# Substitutions in a nanobody designed against a Nitrospira DUF1902 protein

The target is a DUF1902 domain-containing protein from unclassified Nitrospira.

Target sequence: MKKPASVTLNVLGVREGETWCAIALEMSLLGYGKTFEKAFEDLQETIIAQVTYAIDHHQTIDHIFIPAEPHYFELHARLKSEALKNRFLNRIQSQQTVYRVGSMRVPRIKASSRPEPQPVS

Starting nanobody, numbered sequentially along the chain: QVQLQESGGGLVQAGGSLRLSCAASGNTSSINIMGWYRQAPGKEREFVASIYSAGYKEYADSVKGRFTISRDNAKNTVYLQMNSLKPEDTAVYYCAVSLMSLGGDSDDYDYWGQGTQVTVSS

Backbone model:
Amino acid sequence: MKKPASVTLNVLGVREGETWCAIALEMSLLGYGKTFEKAFEDLQETIIAQVTYAIDHHQTIDHIFIPAEPHYFELHARLKSEALKNRFLNRIQSQQTVYRVGSMRVPRIKASSRPEPQPVS
Amino acid sequence: QVQLQESGGGLVQAGGSLRLSCAASGNTSSINIMGWYRQAPGKEREFVASIYSAGYKEYADSVKGRFTISRDNAKNTVYLQMNSLKPEDTAVYYCAVSLMSLGGDSDDYDYWGQGTQVTVSS
Repeated sequence: MKKPASVTLNVLGVREGETWCAIALEMSLLGYGKTFEKAFEDLQETIIAQVTYAIDHHQTIDHIFIPAEPHYFELHARLKSEALKNRFLNRIQSQQTVYRVGSMRVPRIKASSRPEPQPVS
Repeated sequence: QVQLQESGGGLVQAGGSLRLSCAASGNTSSINIMGWYRQAPGKEREFVASIYSAGYKEYADSVKGRFTISRDNAKNTVYLQMNSLKPEDTAVYYCAVSLMSLGGDSDDYDYWGQGTQVTVSS
């Protein structure tokens, strides 16, 4: 099956009060919303916008590929392991009102065929 | 669980147009990507177009400039406007969705529709 190119990011959702934060573990970017799904969408929109801007302006994206702090990776790994174990055992996962784990596909954005805007002044 | 219902397929002459629709129902709040794939007889299923909930769109090279994907998030419905149809576009067209939540690690898409036939006569 021919597929468009994409990358998959590991996402940790954290609820603080009435607001969810979505954290891409491989990047220094966050998304926010009233639900995990809205925070996830906000994060994806931010990533696509920043990568698109950098590519269209021939800039590096190194500054957004800074991994999250190590404790987020450890927490994500533990939560993912528990979720997968519950699947193998056919158990209902206890709903965490504070945490979610997810996967995000982000398109590999191609350079525009338009010429780069040239500064005039 | 998400259920997908395609509509809008049919028979059309080359150069004509069709608009496909796919409505998602059930637990739709975690839908991230909606897309269209097609399969001609004796061929593998191939990508046609996709749209992300953030609005980003992708197209197969063979349909760029002729097909337009769009999404109505309030209705959880994706559309494929197919213009300038060619006999080579003849296929069963499938709607697919991908979720935000941690799913099985092996699949590109979590749910697929039953397909709608598009036939382009020369």

All structures and outcomes here are computed predictions, and none has been confirmed by experiment.

## Round 1: M100->W, S101->F, Y109->F

With M100->W, S101->F and Y109->F in CDR3, the nanobody is predicted to bind more weakly. In the starting design, M100 rests against E37 and F40 on a target helix and makes a backbone hydrogen bond with the target's strand residue S103. The binder's S101 and Y109 only graze that strand. The variant cannot be placed reliably, so no single substitution can be blamed, and the starting design remains the template.

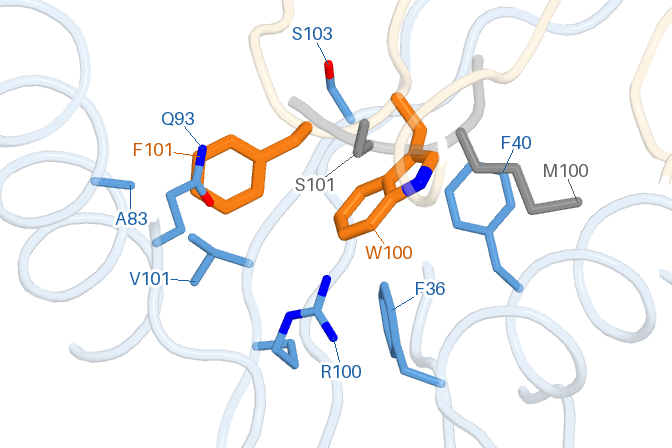
M100->W and S101->F near target F36, F40, V101 and S103, with old side chains gray, new ones orange and target residues blue. Throughout, dashed lines are the polar contacts of just the one model drawn; the text follows the consensus of the predictions, so the two can differ.

## Round 2: I33->T, Y56->W, D108->E

Predicted affinity decreases with I33->T in CDR1, Y56->W in CDR2 and D108->E in CDR3. All three original residues work at the interface: I33 leans on target R105, Y56 lies against target I48, P107 and I109, and D108 forms a salt bridge with target K3. The substitutions look conservative, but each alters size or reach. No dependable complex emerges to show which matters, and the template stays.

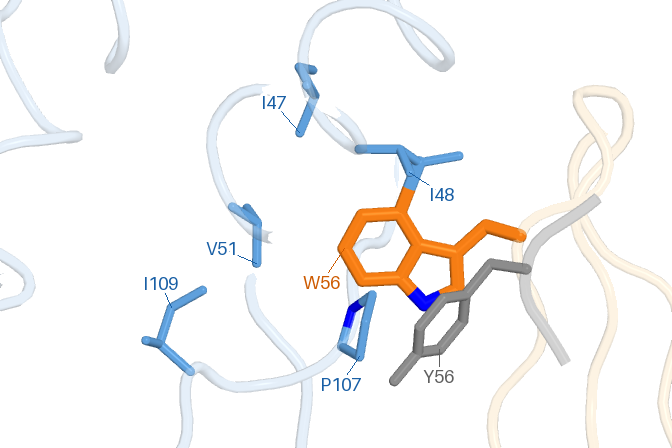
Y56->W beside target I48, P107 and I109.

## Round 3: Y56->V

Y56->V alone is predicted to be damaging and is dropped. The binding mode becomes uncertain. Valine is hydrophobic, but it is probably too short to span the target's I48, P107 and I109 as the tyrosine ring does.

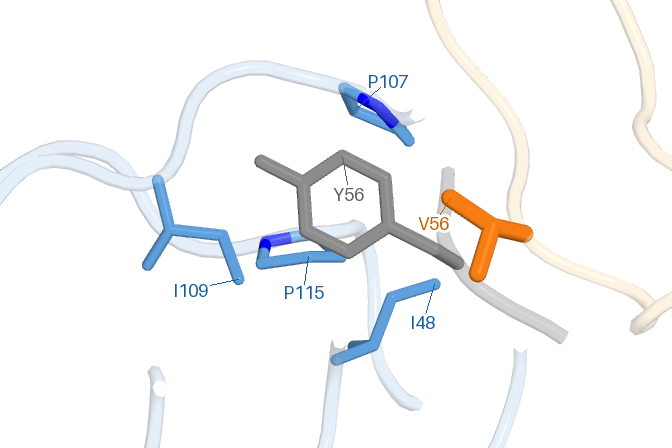
Y56->V with target I48, P107, I109 and P115.

## Round 4: Y52->F, S98->D, M100->W

The modelled interface improves with Y52->F in CDR2 plus S98->D and M100->W in CDR3, and this variant becomes the template. Where Y52 rested on target P107, F52 also reaches P4, S6, Q44, R105 and V106. Losing the hydroxyl may let the ring settle further in. S98 only brushed target R105, whereas D98 forms a salt bridge with K3 on the target's basic N-terminus.

W100 keeps methionine's contact with target F40 and extends to V11, F36 and the strand from R100 to S103, a partly hydrophobic site that suits a broad indole. The credit cannot be divided among the three. Since M100->W also appears in round 1, its value may depend on the substitutions around it.

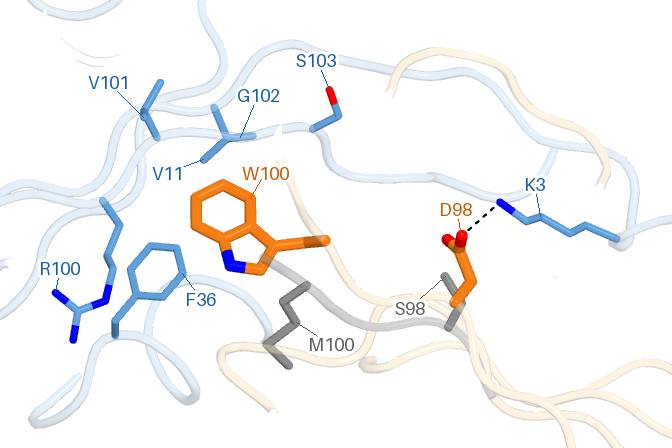
M100->W and S98->D with target K3, V11, F36 and R100 to S103.

## Round 5: S53->G

Predicted affinity rises with S53->G in CDR2, which is carried forward. The serine touched target F40 and made a backbone hydrogen bond to Q44, while glycine merely skims Q44 and E45. The gains appear nearby: binder N32 adds a backbone hydrogen bond to Q44, and F52 picks up target I48 and M104, although several contacts with target P4 disappear. Removing the side chain probably lets the loop sit more comfortably against the helix.

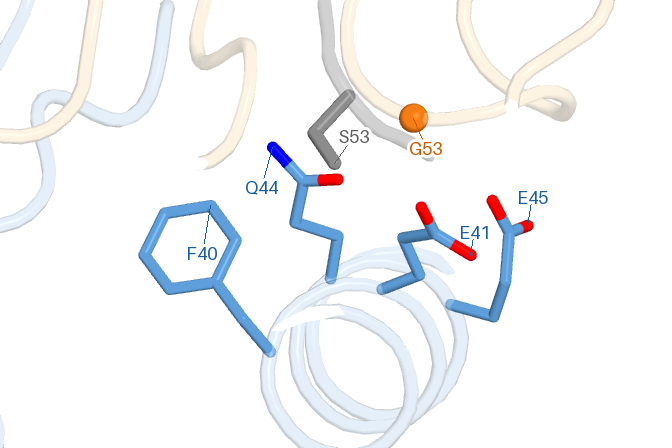
S53->G beside target F40, E41, Q44 and E45.

## Round 6: D105->Y

D105->Y in CDR3 leaves predicted affinity about the same. Aspartate and tyrosine both make only glancing contact with target T8 and R105, which suggests a peripheral position. A new salt bridge from binder E58 to target K110 brings no net benefit, and the template keeps D105.

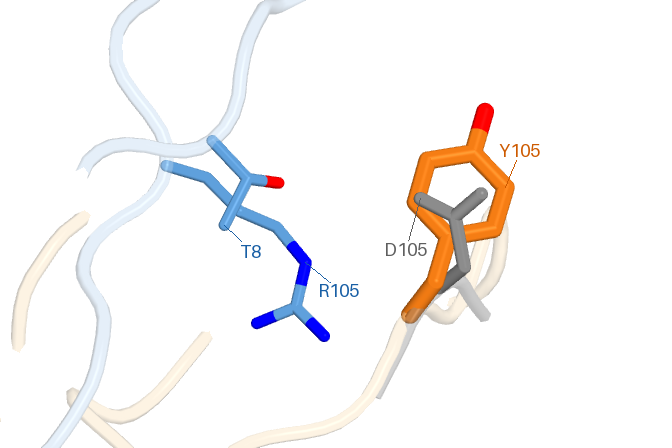
D105->Y near target T8 and R105.

## Round 7: D107->Y

D107->Y, also in CDR3, is predicted to be tolerated, with no clear gain, and is not adopted. The aspartate's salt bridge to target K2 is lost, but a backbone hydrogen bond to K3 survives. The main chain may matter more here than the charge, or new contacts elsewhere, such as binder F47 with target P4, may compensate.

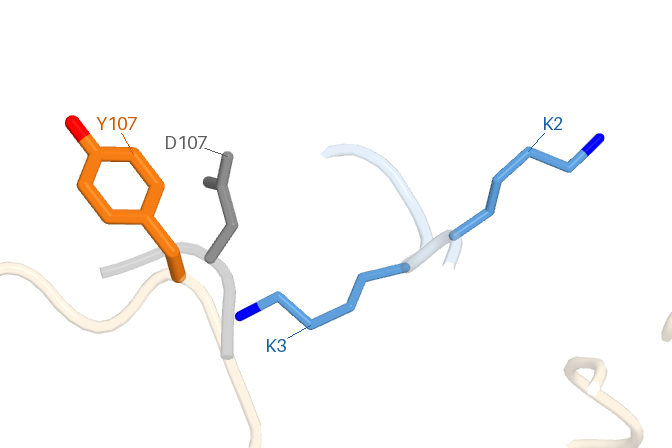
D107->Y beside target K2 and K3.

## Round 8: E58->D, W100->R, S101->F

Combining E58->D in CDR2 with W100->R and S101->F in CDR3 makes predicted affinity fall sharply. D58 forms a salt bridge with target K110, but the nanobody shifts and CDR3 loosens. Arginine at 100 retains only target F40 and S103, giving up V11, F36, V101 and G102. F101 loses the backbone hydrogen bond that serine made with target S103. A charge in the indole's site is a plausible cause, though it is not tested alone. The template is unchanged.

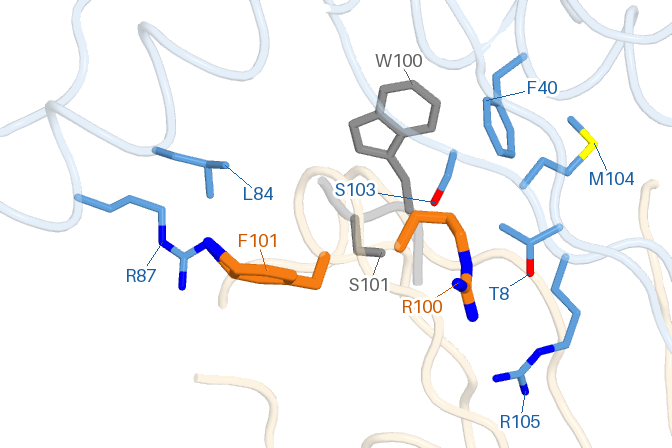
W100->R and S101->F with target F40, R87, S103, M104 and R105.

## Round 9: F52->S, W100->Y, L102->F

The variant carrying F52->S in CDR2 with W100->Y and L102->F in CDR3 is predicted to bind far more weakly and is discarded. It has no credible docked position. In the template, F52 bridges the target's helix and strand, W100 covers the site around target F36 and F40, and L102 nestles against target A83, L84, R87 and V101. Shrinking the first two while enlarging the third disturbs much of the hydrophobic contact at once, so their separate effects are unknown.

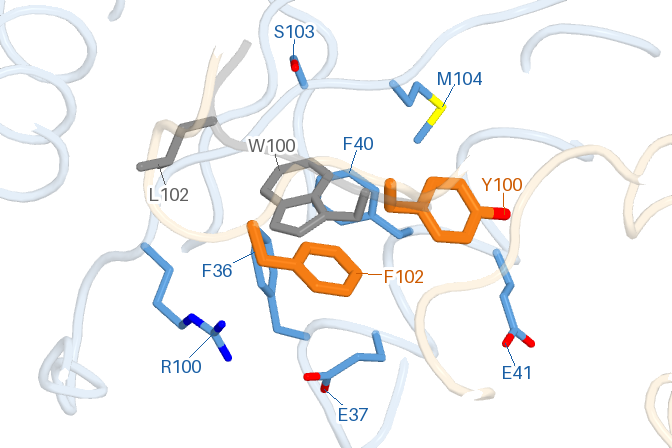
W100->Y and L102->F with target F36, F40, R100, S103 and M104.

## Round 10: Y56->Q

Y56->Q in CDR2 causes a large drop in predicted affinity, so tyrosine stays. Besides covering target I48, P107 and I109, the template's Y56 hydrogen-bonds to the backbone of target K110. Glutamine can make hydrogen bonds but offers no flat nonpolar face, and the variant cannot be positioned with confidence. Taken with valine's result, this suggests the patch needs a ring.

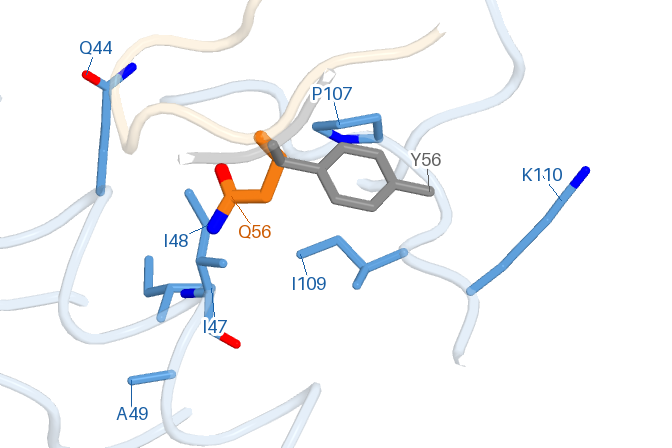
Y56->Q laid onto the earlier design's pose, with target I48, P107, I109 and K110.

## Round 11: G53->E

With G53->E in CDR2, the modelled interface deteriorates badly, and glycine is retained. No trustworthy complex is obtained, but the template places this residue just off target Q44 and E45. Glutamate would add bulk where even serine seems unwelcome, and would bring a negative charge up to an acidic helix face.

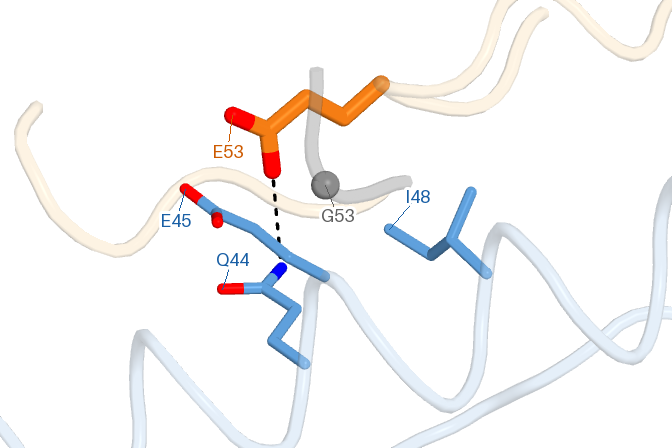
G53->E near target Q44, E45 and I48.

## Round 12: A54->Y

A54->Y in CDR2 is predicted to be very damaging and is set aside. Alanine contributes a backbone hydrogen bond to target E45, so the loop runs close to the helix here. The variant's placement is unreliable, but a rigid, bulky ring may be hard to accommodate without breaking that bond.

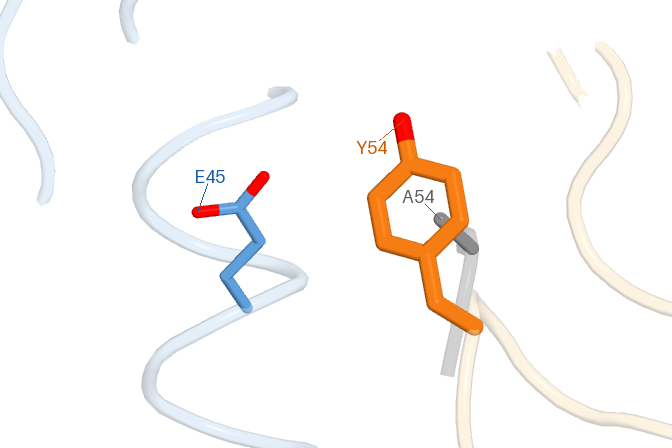
A54->Y next to target E45.

## Round 13: S50->I

Predicted affinity decreases steeply with S50->I at the start of CDR2, and the template stands. Serine hardly meets target P4, and the variant yields no convincing complex. The contacts do not explain so large a loss, though a branched side chain might crowd its neighbours.

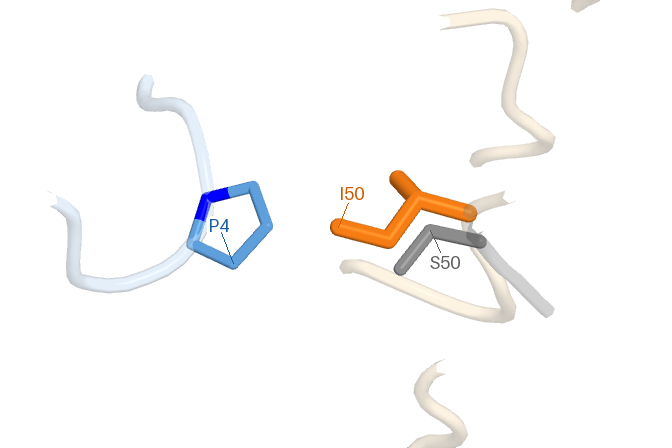
S50->I near target P4.

## Round 14: G53->S, W100->Y, G103->D

Together, G53->S in CDR2 and W100->Y and G103->D in CDR3 give a design predicted to bind much more weakly, which is not kept. Some new contacts look attractive. S53 hydrogen-bonds to target Q44, and D103, replacing a glycine that made little contact, forms a salt bridge with target R100 and backbone hydrogen bonds with R87 and V101.

However, the nanobody shifts. Y100 touches target F40 and M104 but misses V11 and F36, and binder F52 lets go of target I48 and M104. The added polar bonds apparently cannot repay the lost packing.

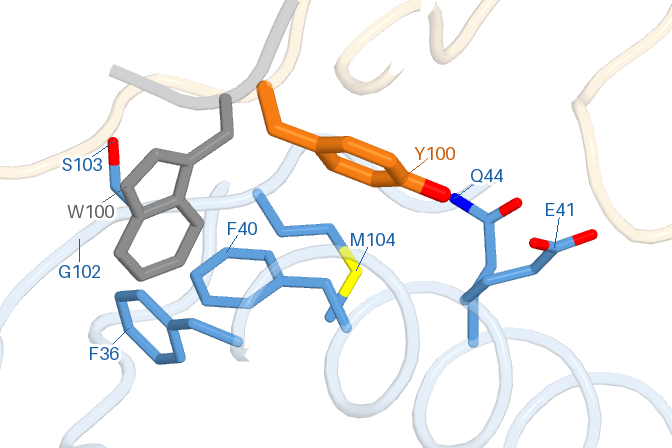
W100->Y with target F36, F40, G102, S103 and M104.

## Round 15: A54->Q

A54->Q in CDR2 is predicted to be advantageous and enters the template. Glutamine keeps the backbone hydrogen bond to target E45 and now also lies against that residue. Elsewhere, binder F47 regains target P4, while N32 loses its backbone bond to Q44. Unlike tyrosine, a slim, flexible, neutral side chain can presumably bend to follow the helix surface.

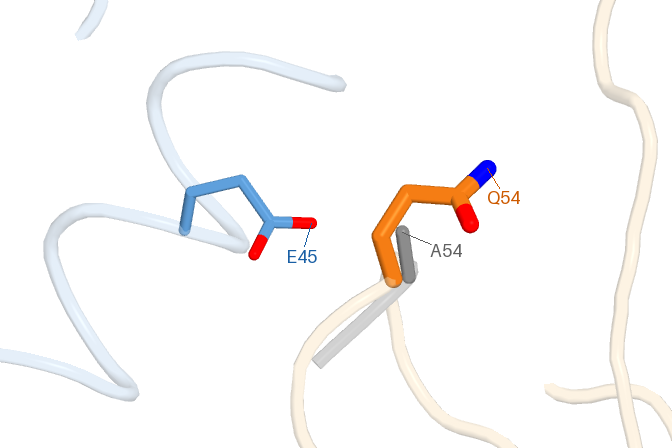
A54->Q beside target E45.

## Round 16: G103->L

Predicted affinity is essentially unchanged by G103->L in CDR3, so the template keeps glycine. Leucine adds a light touch on target L84 to glycine's marginal contacts with K80 and S103. Binder G104 gains a backbone hydrogen bond to target T8, without overall benefit. There seems to be room here, but little for leucine to grip.

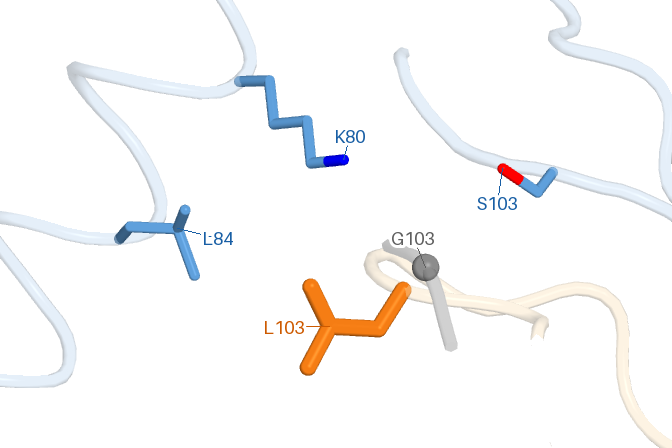
G103->L near target K80, L84 and S103.

## What the target wants

The best design is the round 15 template, carrying Y52->F, S53->G, A54->Q, S98->D and M100->W. It is predicted to bind far more tightly than the starting nanobody, with a confidently modelled interface.

Final sequence: QVQLQESGGGLVQAGGSLRLSCAASGNTSSINIMGWYRQAPGKEREFVASIFGQGYKEYADSVKGRFTISRDNAKNTVYLQMNSLKPEDTAVYYCAVDLWSLGGDSDDYDYWGQGTQVTVSS

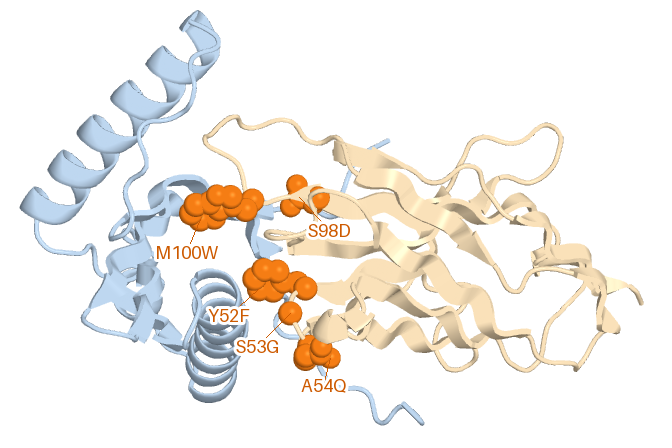
The final complex, with the target pale blue, the binder pale orange and side chains that differ from the start as orange spheres.

The predictions favor an interface built on well-fitted hydrophobic side chains. Binder W100 covers target V11, F36 and F40, F52 spans I48, M104, V106 and P107, Y56 lies across I48, P107 and I109, and L102 meets A83 and L84. Tyrosine at 56 has direct support from single substitutions, whereas the other three are varied only in combinations.

Against the target helix bearing Q44 and E45, the models prefer glycine at binder position 53 and a flexible, neutral glutamine at 54. Polar contacts complete the site: binder N32 bonds to target Q44, S101 pairs backbones with S103, and the acidic D98 engages K3 and R105. Binder positions 103, 105 and 107 accept the larger residues tried singly, without predicted gain.

The predictions argue against removing the ring at 56, adding serine or glutamate at 53, or placing tyrosine at 54 or isoleucine at 50. Every combination that replaces W100 or introduces F101 also fares worse, and in those variants a new salt bridge does not make up for lost packing.